The target is a DksA/TraR C4-type zinc finger domain-containing protein from Rhodospirillales: MVKQKKFEIHRKKLQCLKQQLLSDSKSTYLTRKPVELDQTTVGRLSRIDALQVQAMQVETERRRKIGLQRIAGALKRLAEETFGDCLICGEKIEVRRLNHDPTVTSCITCARESR

The starting binder is a nanobody, numbered sequentially along its chain: EVQLQASGGGLVQAGGSLRLSCAASGRTGSIVIMAWFRQAPGKEREFVTAINRAGIPLSYTDSVKGRFTISRDNAKNTVYLEMNSLKPEDTAVYYCATTNDPNVPLLEAAENYDYWGQGTQVTVSS

The two are predicted to dock like this:
């Protein structure tokens, strides 16, 4: 009997995306630390811009963390042989959804019904 | 908006059984996943299992597979955790939690759950 590896392409894509996100997270780590601000008049204008840049970088890293969670969940579902099953109803997720985003957890019907 | 009441904990000898209940009230119609977490003294809160709106168990942490069973009664908006062959390592406060997110990023991450019950203590003596 031959065991077929269903979703091998999706597993490889997930591993690649994982490595990309882990690399990007390490490169931005130091810029997420609290900004030490200069109190001078020029520093006040620079402080406003620095706080805005820091806020954008914190939000970017939050999105990367969520992406890593989604990848981890998908890889776990692959290991448990439940990848491709809708988390809400148990029906099969459309293959084109998985091809576009292998981290998706719901079929089109359940995704549309959830507001 | 959603209130969760966990119950059924207690003291039990190793090898024994308990059944936990988590009753949901309030705006329960949007709940897509209900889960059990547990926290032992001095440890981080740990995922145990989850169940979806259709009553299908989604995952079990490895240490409880084959011993714990999650189920739900939609008419009562209640989720159950049947715990068999209990071990001293199962001693913890057990919490139920829910999320309305149909695209939950990771089932096992407590930060992805919106509503939490107060917990029920389970103590397993050797």
């Amino acid at each position: 009997m031959v065991k077929q590896k269903k979703f091998e392409i999706h597993r490889k894509k997930l591993q690649c995306l994982k490595q990309q996100l882990l690399s990007d997270s390490k490169s931005t780590y130091l810029t997420r630390k609290p900004v030490e601000l200069d109190q001078t008049t020029v520093g006040r204008l620079s402080r406003i811009d620095a706080l805005q840049v820091q806020a954008m970088q914190v939000e970017t890293e939050r999105r990367r963390k969520i992406g890593l969670q989604r990848i981890a969940g998908a890889l776990k579902r692959l290991a448990e042989e439940t990848f491709g099953d809708c988390l809400i109803c148990g029906e099969k997720i459309e293959v084109r959804r998985l091809n576009h985003d292998p981290t998706v957890t719901s079929c089109i019907t359940c995704a549309r019904e959830s507001r | 908006e959603v209130q969760l009441q966990a119950s059924g904990g207690g003291l039990v000898q190793a090898g024994g059984s308990l059944r936990l209940s988590c009753a949901a009230s309030g705006r329960t119609g949007s709940i897509v996943i209900m889960a059990w977490f547990r926290q032992a003294p001095g440890k981080e809160r740990e995922f145990v299992t989850a169940i979806n709106r259709a009553g299908i168990p989604l995952s079990y942490t490895d240490s409880v597979k084959g011993r714990f069973t999650i189920s739900r009664d939609n008419a009562k908006n209640t989720v159950y955790l049947e715990m068999n062959s209990l071990k001293p390592e199962d001693t913890a406060v057990y919490y139920c939690a829910t999320t309305n997110d149909p695209n939950v990023p990771l089932l096992e991450a407590a930060e992805n759950y919106d509503y939490w019950g107060q917990g029920t203590q389970v103590t397993v003596s050797s």

The target site combines a helical face, including Ile66, Gln69, Arg70 and Lys76, with loops carrying Leu87, Ile88, Cys89 and Thr105, and a helical stretch from Cys110 to Ser114. The nanobody reaches it through all three CDR loops. Nothing here is measured: a model predicts every structure and every effect on binding. Each trial mutates the incumbent, the best design so far.

## Trial 1

Q: Is L106F+L107Y bad news for predicted binding?

A: Yes, it is bad news. In CDR3, Phe106 extends leucine's contact with target Gln69 to Gly73 and Lys76, and Tyr107 newly reaches target Leu87. Binder Asn103, however, loses its hydrogen bond to target Ser106. The larger rings may gain contact by disturbing the loop.

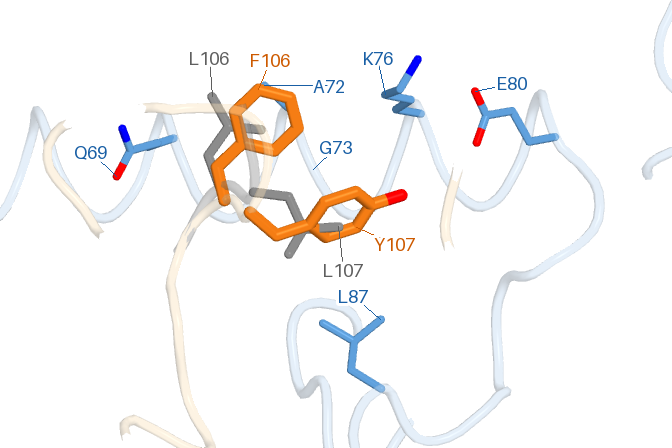
L106F+L107Y near target Gln69, Lys76 and Leu87, with old side chains gray, new ones orange and target residues blue. Dashes in these pictures mark polar contacts in a single prediction; the description keeps to bonds found in a majority of the models.

## Trial 2

Q: If N52V+V104Y+L107Y were built, would it beat the incumbent at binding?

A: Probably not; it is predicted to fall far short, with no reliable placement on the target. In the incumbent, CDR2's Asn52 hydrogen-bonds to the backbone of target Leu87 and Ile88, which a valine side chain cannot do. That may matter, though the two CDR3 tyrosines could also be responsible.

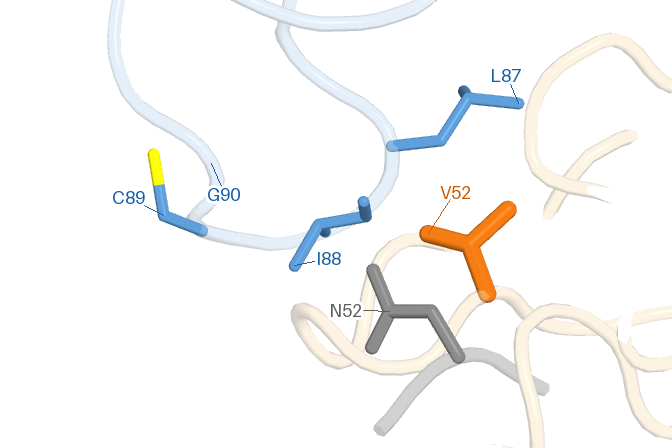
N52V beside target Leu87, Ile88 and Cys89.

## Trial 3

Q: Is L58F+P102G+E108A deleterious to predicted binding?

A: Yes, severely; the model cannot settle on a complex. Three contacts are altered together: binder Leu58 against target Leu87, binder Pro102 against target Ser114, and binder Glu108's salt bridge to target Lys76. Glycine may also loosen CDR3.

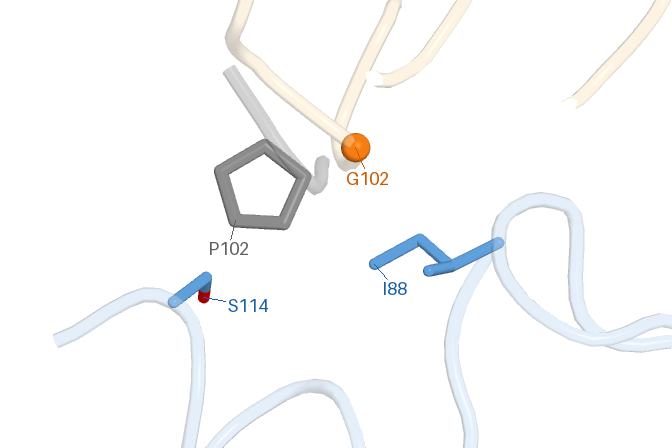
P102G near target Ile88 and Ser114.

## Trial 4

Q: Does A54V+L106S favour or disfavour binding in the model?

A: It disfavours binding. Binder Val54 still touches target Cys89, binder Ser106 still touches target Gln69, and binder Arg53 even gains a salt bridge to target Glu113. These contacts do not explain the decline, though serine offers less nonpolar surface than leucine.

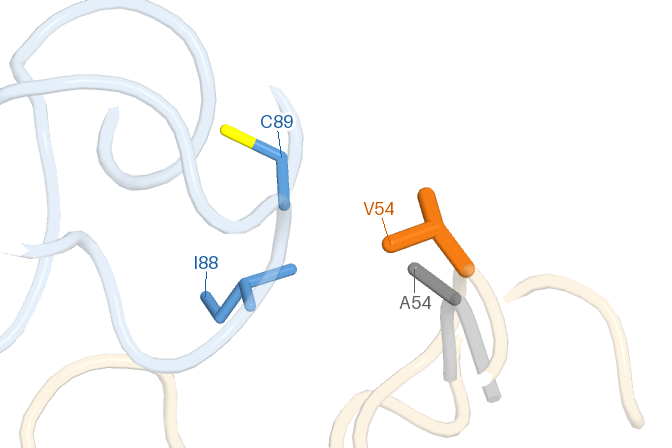
A54V next to target Ile88 and Cys89.

## Trial 5

Q: May I ask whether L106Y+E108I is bad news for predicted binding?

A: Yes, very bad news. Binder Tyr106 adds target Ala72 and Gly73 to its Gln69 contact, but binder Ile108 only grazes target Lys76, where glutamate lay close and paired charges. A nonpolar branch is plausibly a poor neighbour for lysine's charged tip.

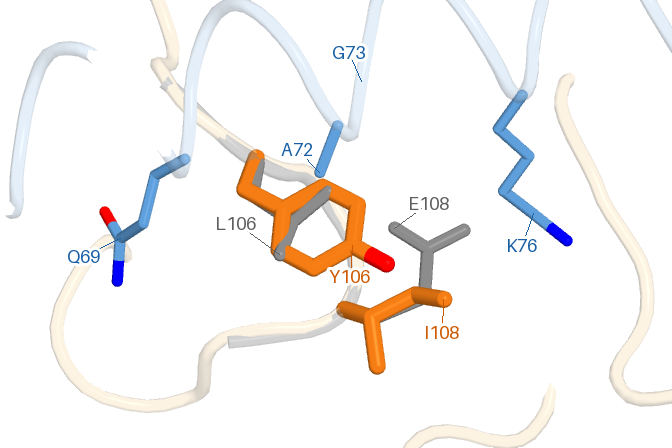
L106Y+E108I facing target Gln69, Ala72, Gly73 and Lys76.

## Trial 6

Q: Would an S59Y+N112S variant bind better than the incumbent?

A: Probably not; it is expected to fall short. In CDR2, Tyr59 rests against target Lys76, which serine hardly reached. In CDR3, Ser112 loses asparagine's hydrogen bond to target Gln69, perhaps because it is too short. New hydrogen bonds from CDR3 to target Thr105 apparently do not compensate.

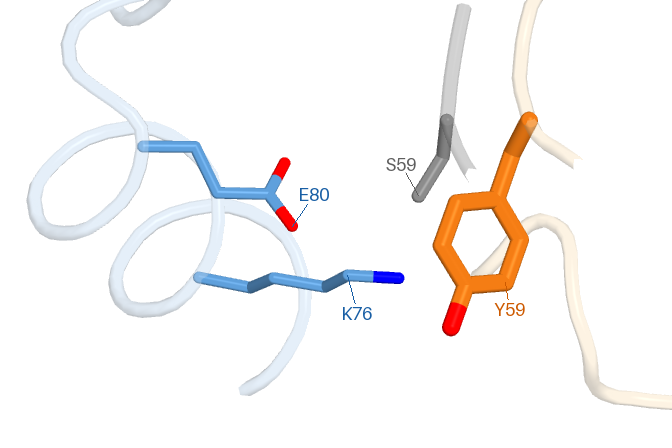
S59Y near target Lys76 and Glu80.

## Trial 7

Q: Is I56V+N112Q predicted to be deleterious to binding?

A: Yes, strongly, and no dependable binding geometry emerges. Binder Ile56 only brushes target Cys89 and Gly90, so suspicion falls on binder Asn112. Glutamine keeps the amide but adds a carbon, which may spoil the bond to target Gln69.

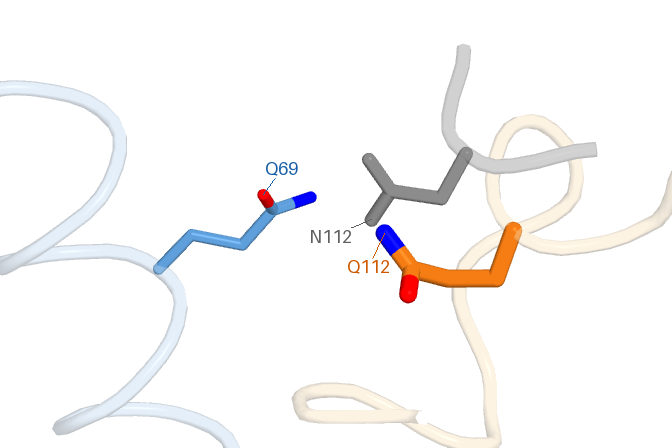
N112Q beside target Gln69.

## Trial 8

Q: Which way does N103L+L106P move predicted binding?

A: It heavily disfavours binding. Binder Leu103 touches target Ala111 but cannot make asparagine's side-chain hydrogen bonds to target Thr105 and Ser106. Binder Pro106 meets target Gln69 and Arg70, while its neighbour Pro105 loses target Ile66. Two salt bridges form elsewhere, yet the shifted contacts suggest that CDR3 sits less well.

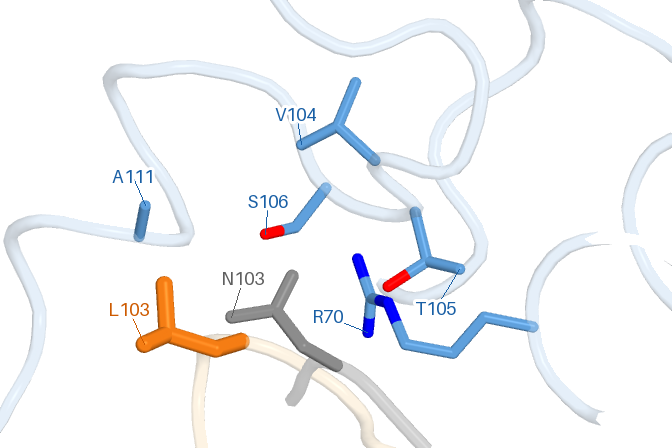
N103L among target Arg70, Thr105, Ser106 and Ala111.

## Trial 9

Q: Should we expect P102L+P105T to be bad news for binding?

A: Yes, very much so; the model finds no convincing way to dock it. In the incumbent, binder Pro102 meets target Thr105 and Ser114, and binder Pro105 nestles against target Ile66 and Arg70. Removing both rings may cost CDR3 its shape.

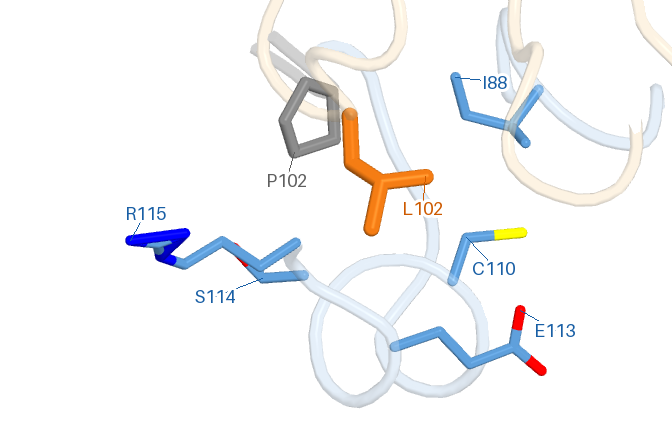
P102L near target Ile88, Cys110, Glu113 and Ser114.

## Trial 10

Q: Assuming V32L+A54K were made, would it outdo the incumbent at binding?

A: Most likely yes, the model says, and it becomes the incumbent. CDR1's Leu32 keeps valine's contact with target Ile88, which binder Ile33 now joins. CDR2's Lys54 lies against target Cys89, as alanine did. Fuller nonpolar cover of Ile88 may explain the gain, although neither mutation is tested alone.

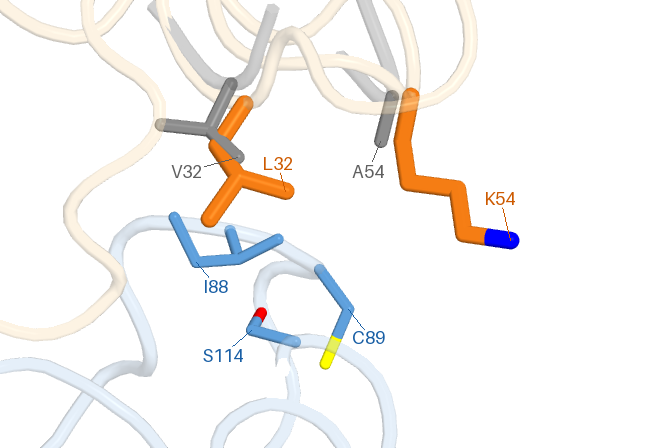
V32L+A54K around target Ile88 and Cys89.

## Trial 11

Q: Is N52W+K54Y+E111D deleterious in the model?

A: Yes, highly deleterious, leaving the complex too uncertain to read. Binder Asn52's backbone-binding amide gives way to a bulky ring, and a second ring replaces binder Lys54 beside target Cys89. Binder Asp111 may also be too short for glutamate's hydrogen bond to target Gln69.

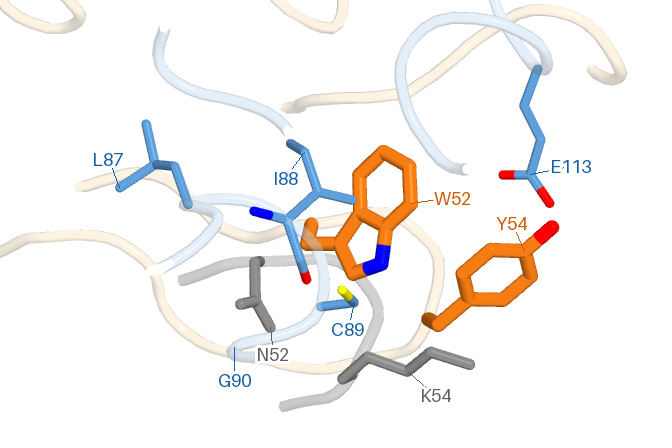
N52W+K54Y by target Leu87, Ile88 and Cys89.

## Trial 12

Q: Is R53P+P105L predicted to favour or disfavour binding?

A: It disfavours binding by a wide margin. Binder Pro53 keeps arginine's contact with target Ile88. Binder Leu105 retains target Arg70 and gains a backbone hydrogen bond to target Arg77, but loses target Ile66. Binder Asn52 also loses its snug fit against target Leu87, so moving prolines may unsettle both loops.

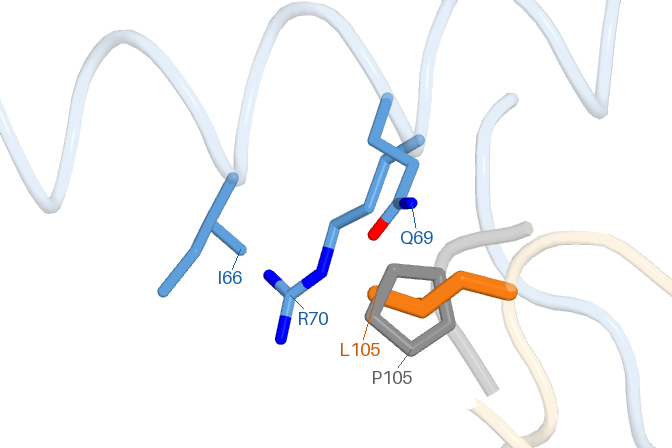
P105L facing target Ile66, Gln69 and Arg70.

## Trial 13

Q: And is R53H+V104F bad news for modelled binding?

A: Yes, it is. Binder His53 still touches target Ile88, and binder Phe104 gains a backbone hydrogen bond to target Thr105, which valine merely skimmed. But binder Asn103 loses its bonds to that threonine, and binder Pro105 leaves target Ile66. The ring may displace its neighbours.

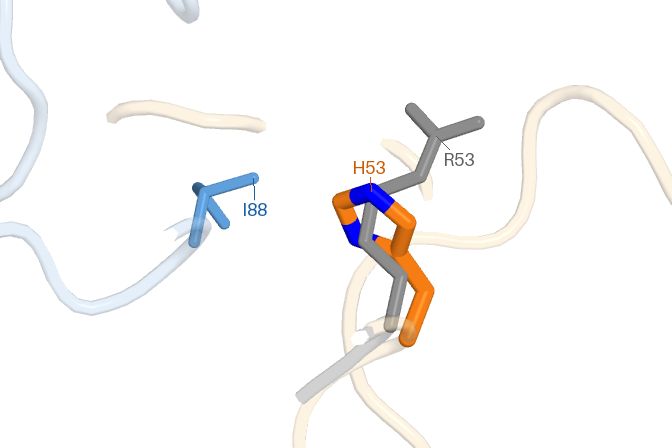
R53H against target Ile88.

## Trial 14

Q: If we built P102W+V104I+L107I, would it bind better than the incumbent?

A: Most likely yes, by prediction, and it takes over as incumbent. Binder Trp102 gives up proline's backbone hydrogen bonds but spreads from target Ser114 across Ile88, Cys110 and Glu113. Both new isoleucines touch the target only lightly. The broad indole ring is therefore the likeliest source of the gain, though it is not isolated.

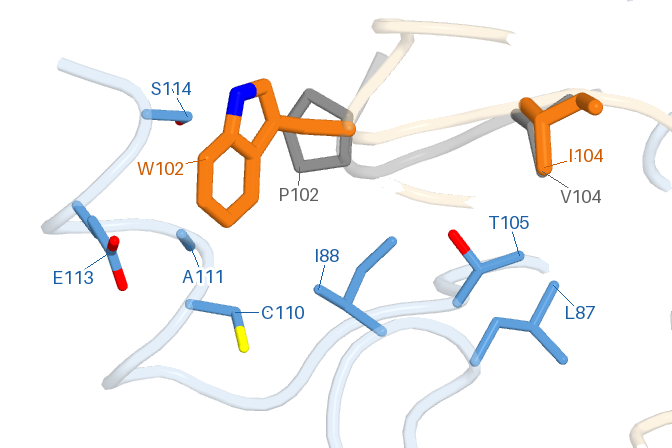
P102W+V104I near target Ile88, Thr105, Cys110, Glu113 and Ser114.

## Trial 15

Q: Is N103S+E108Q expected to be deleterious to binding?

A: No, it is advantageous, and both mutations carry forward. Binder Ser103 loses asparagine's backbone hydrogen bond to target Arg70. Binder Gln108 stays against target Lys76 without the salt bridge, and binder Leu106 now reaches that lysine too. The contacts explain little of the gain, but the charge pair is evidently dispensable here.

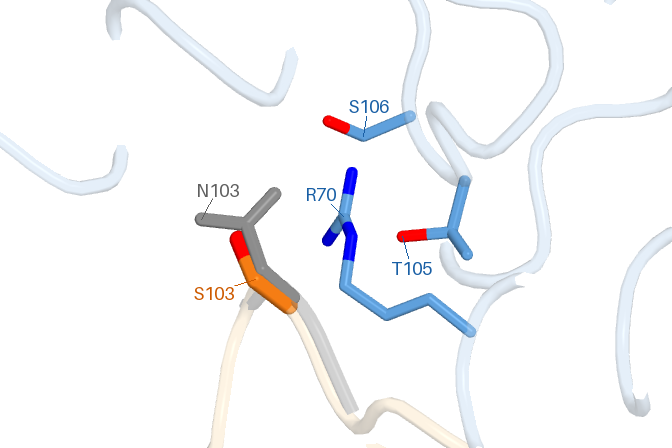
N103S near target Arg70, Thr105 and Ser106.

## Trial 16

Q: Does S59K+P105E+L106F favour or disfavour predicted binding?

A: It sharply disfavours binding, and no trustworthy arrangement results. The incumbent's Ser59 hydrogen-bonds to target Glu80, its Pro105 fits against target Ile66, Gln69 and Arg70, and its Leu106 covers target Gln69, Ala72 and Lys76. Lysine and glutamate offer complementary charges, but shape may matter more here.

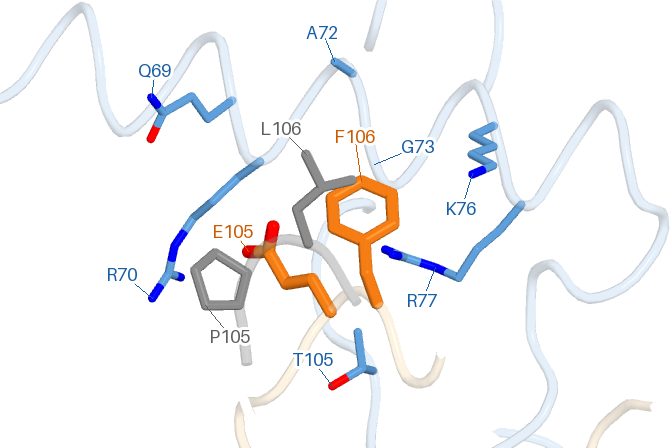
P105E+L106F along target Gln69, Arg70, Ala72 and Lys76.

## What the target wants

The best design carries V32L+A54K+P102W+N103S+V104I+L107I+E108Q. It is predicted to bind far better than the start, with a confidently modelled interface: EVQLQASGGGLVQAGGSLRLSCAASGRTGSILIMAWFRQAPGKEREFVTAINRKGIPLSYTDSVKGRFTISRDNAKNTVYLEMNSLKPEDTAVYYCATTNDWSIPLIQAAENYDYWGQGTQVTVSS

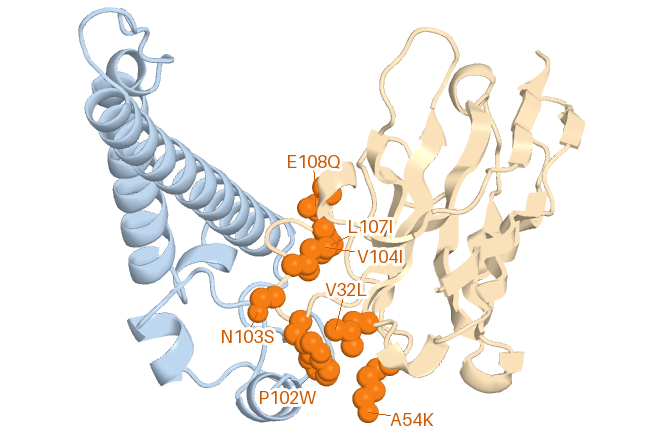
The final complex, with the target pale blue, the binder pale orange and side chains that differ from the start as orange spheres.

Because mutations always come in groups, single-position preferences are inferences. The predictions favour surrounding target Ile88 with nonpolar surface from binder Leu32, Trp102 and the stem of Arg53, whose tip pairs with target Glu113. Binder Asn52 supplies a small amide for the backbone of target Leu87, while binder Leu58 and Lys54 cover target Leu87 and Cys89.

Along the helical face, the predictions favour binder Pro105 against target Ile66 and Arg70, with binder Leu106 and a polar Gln108 beside target Lys76. Binder Glu111 and Asn112 have the reach to hydrogen-bond to target Gln69, as binder Ser59 does to target Glu80. Binder position 103 seems to suit a small polar residue.

The changes to avoid are replacing binder Asn52, Pro105, Leu106 or Asn112, and putting aromatic rings at binder positions 104 or 107; every design that does so fares worse in the model. Extra contact is no guarantee, and the one added ring that survives is Trp102, where the target offers a broad patch to cover.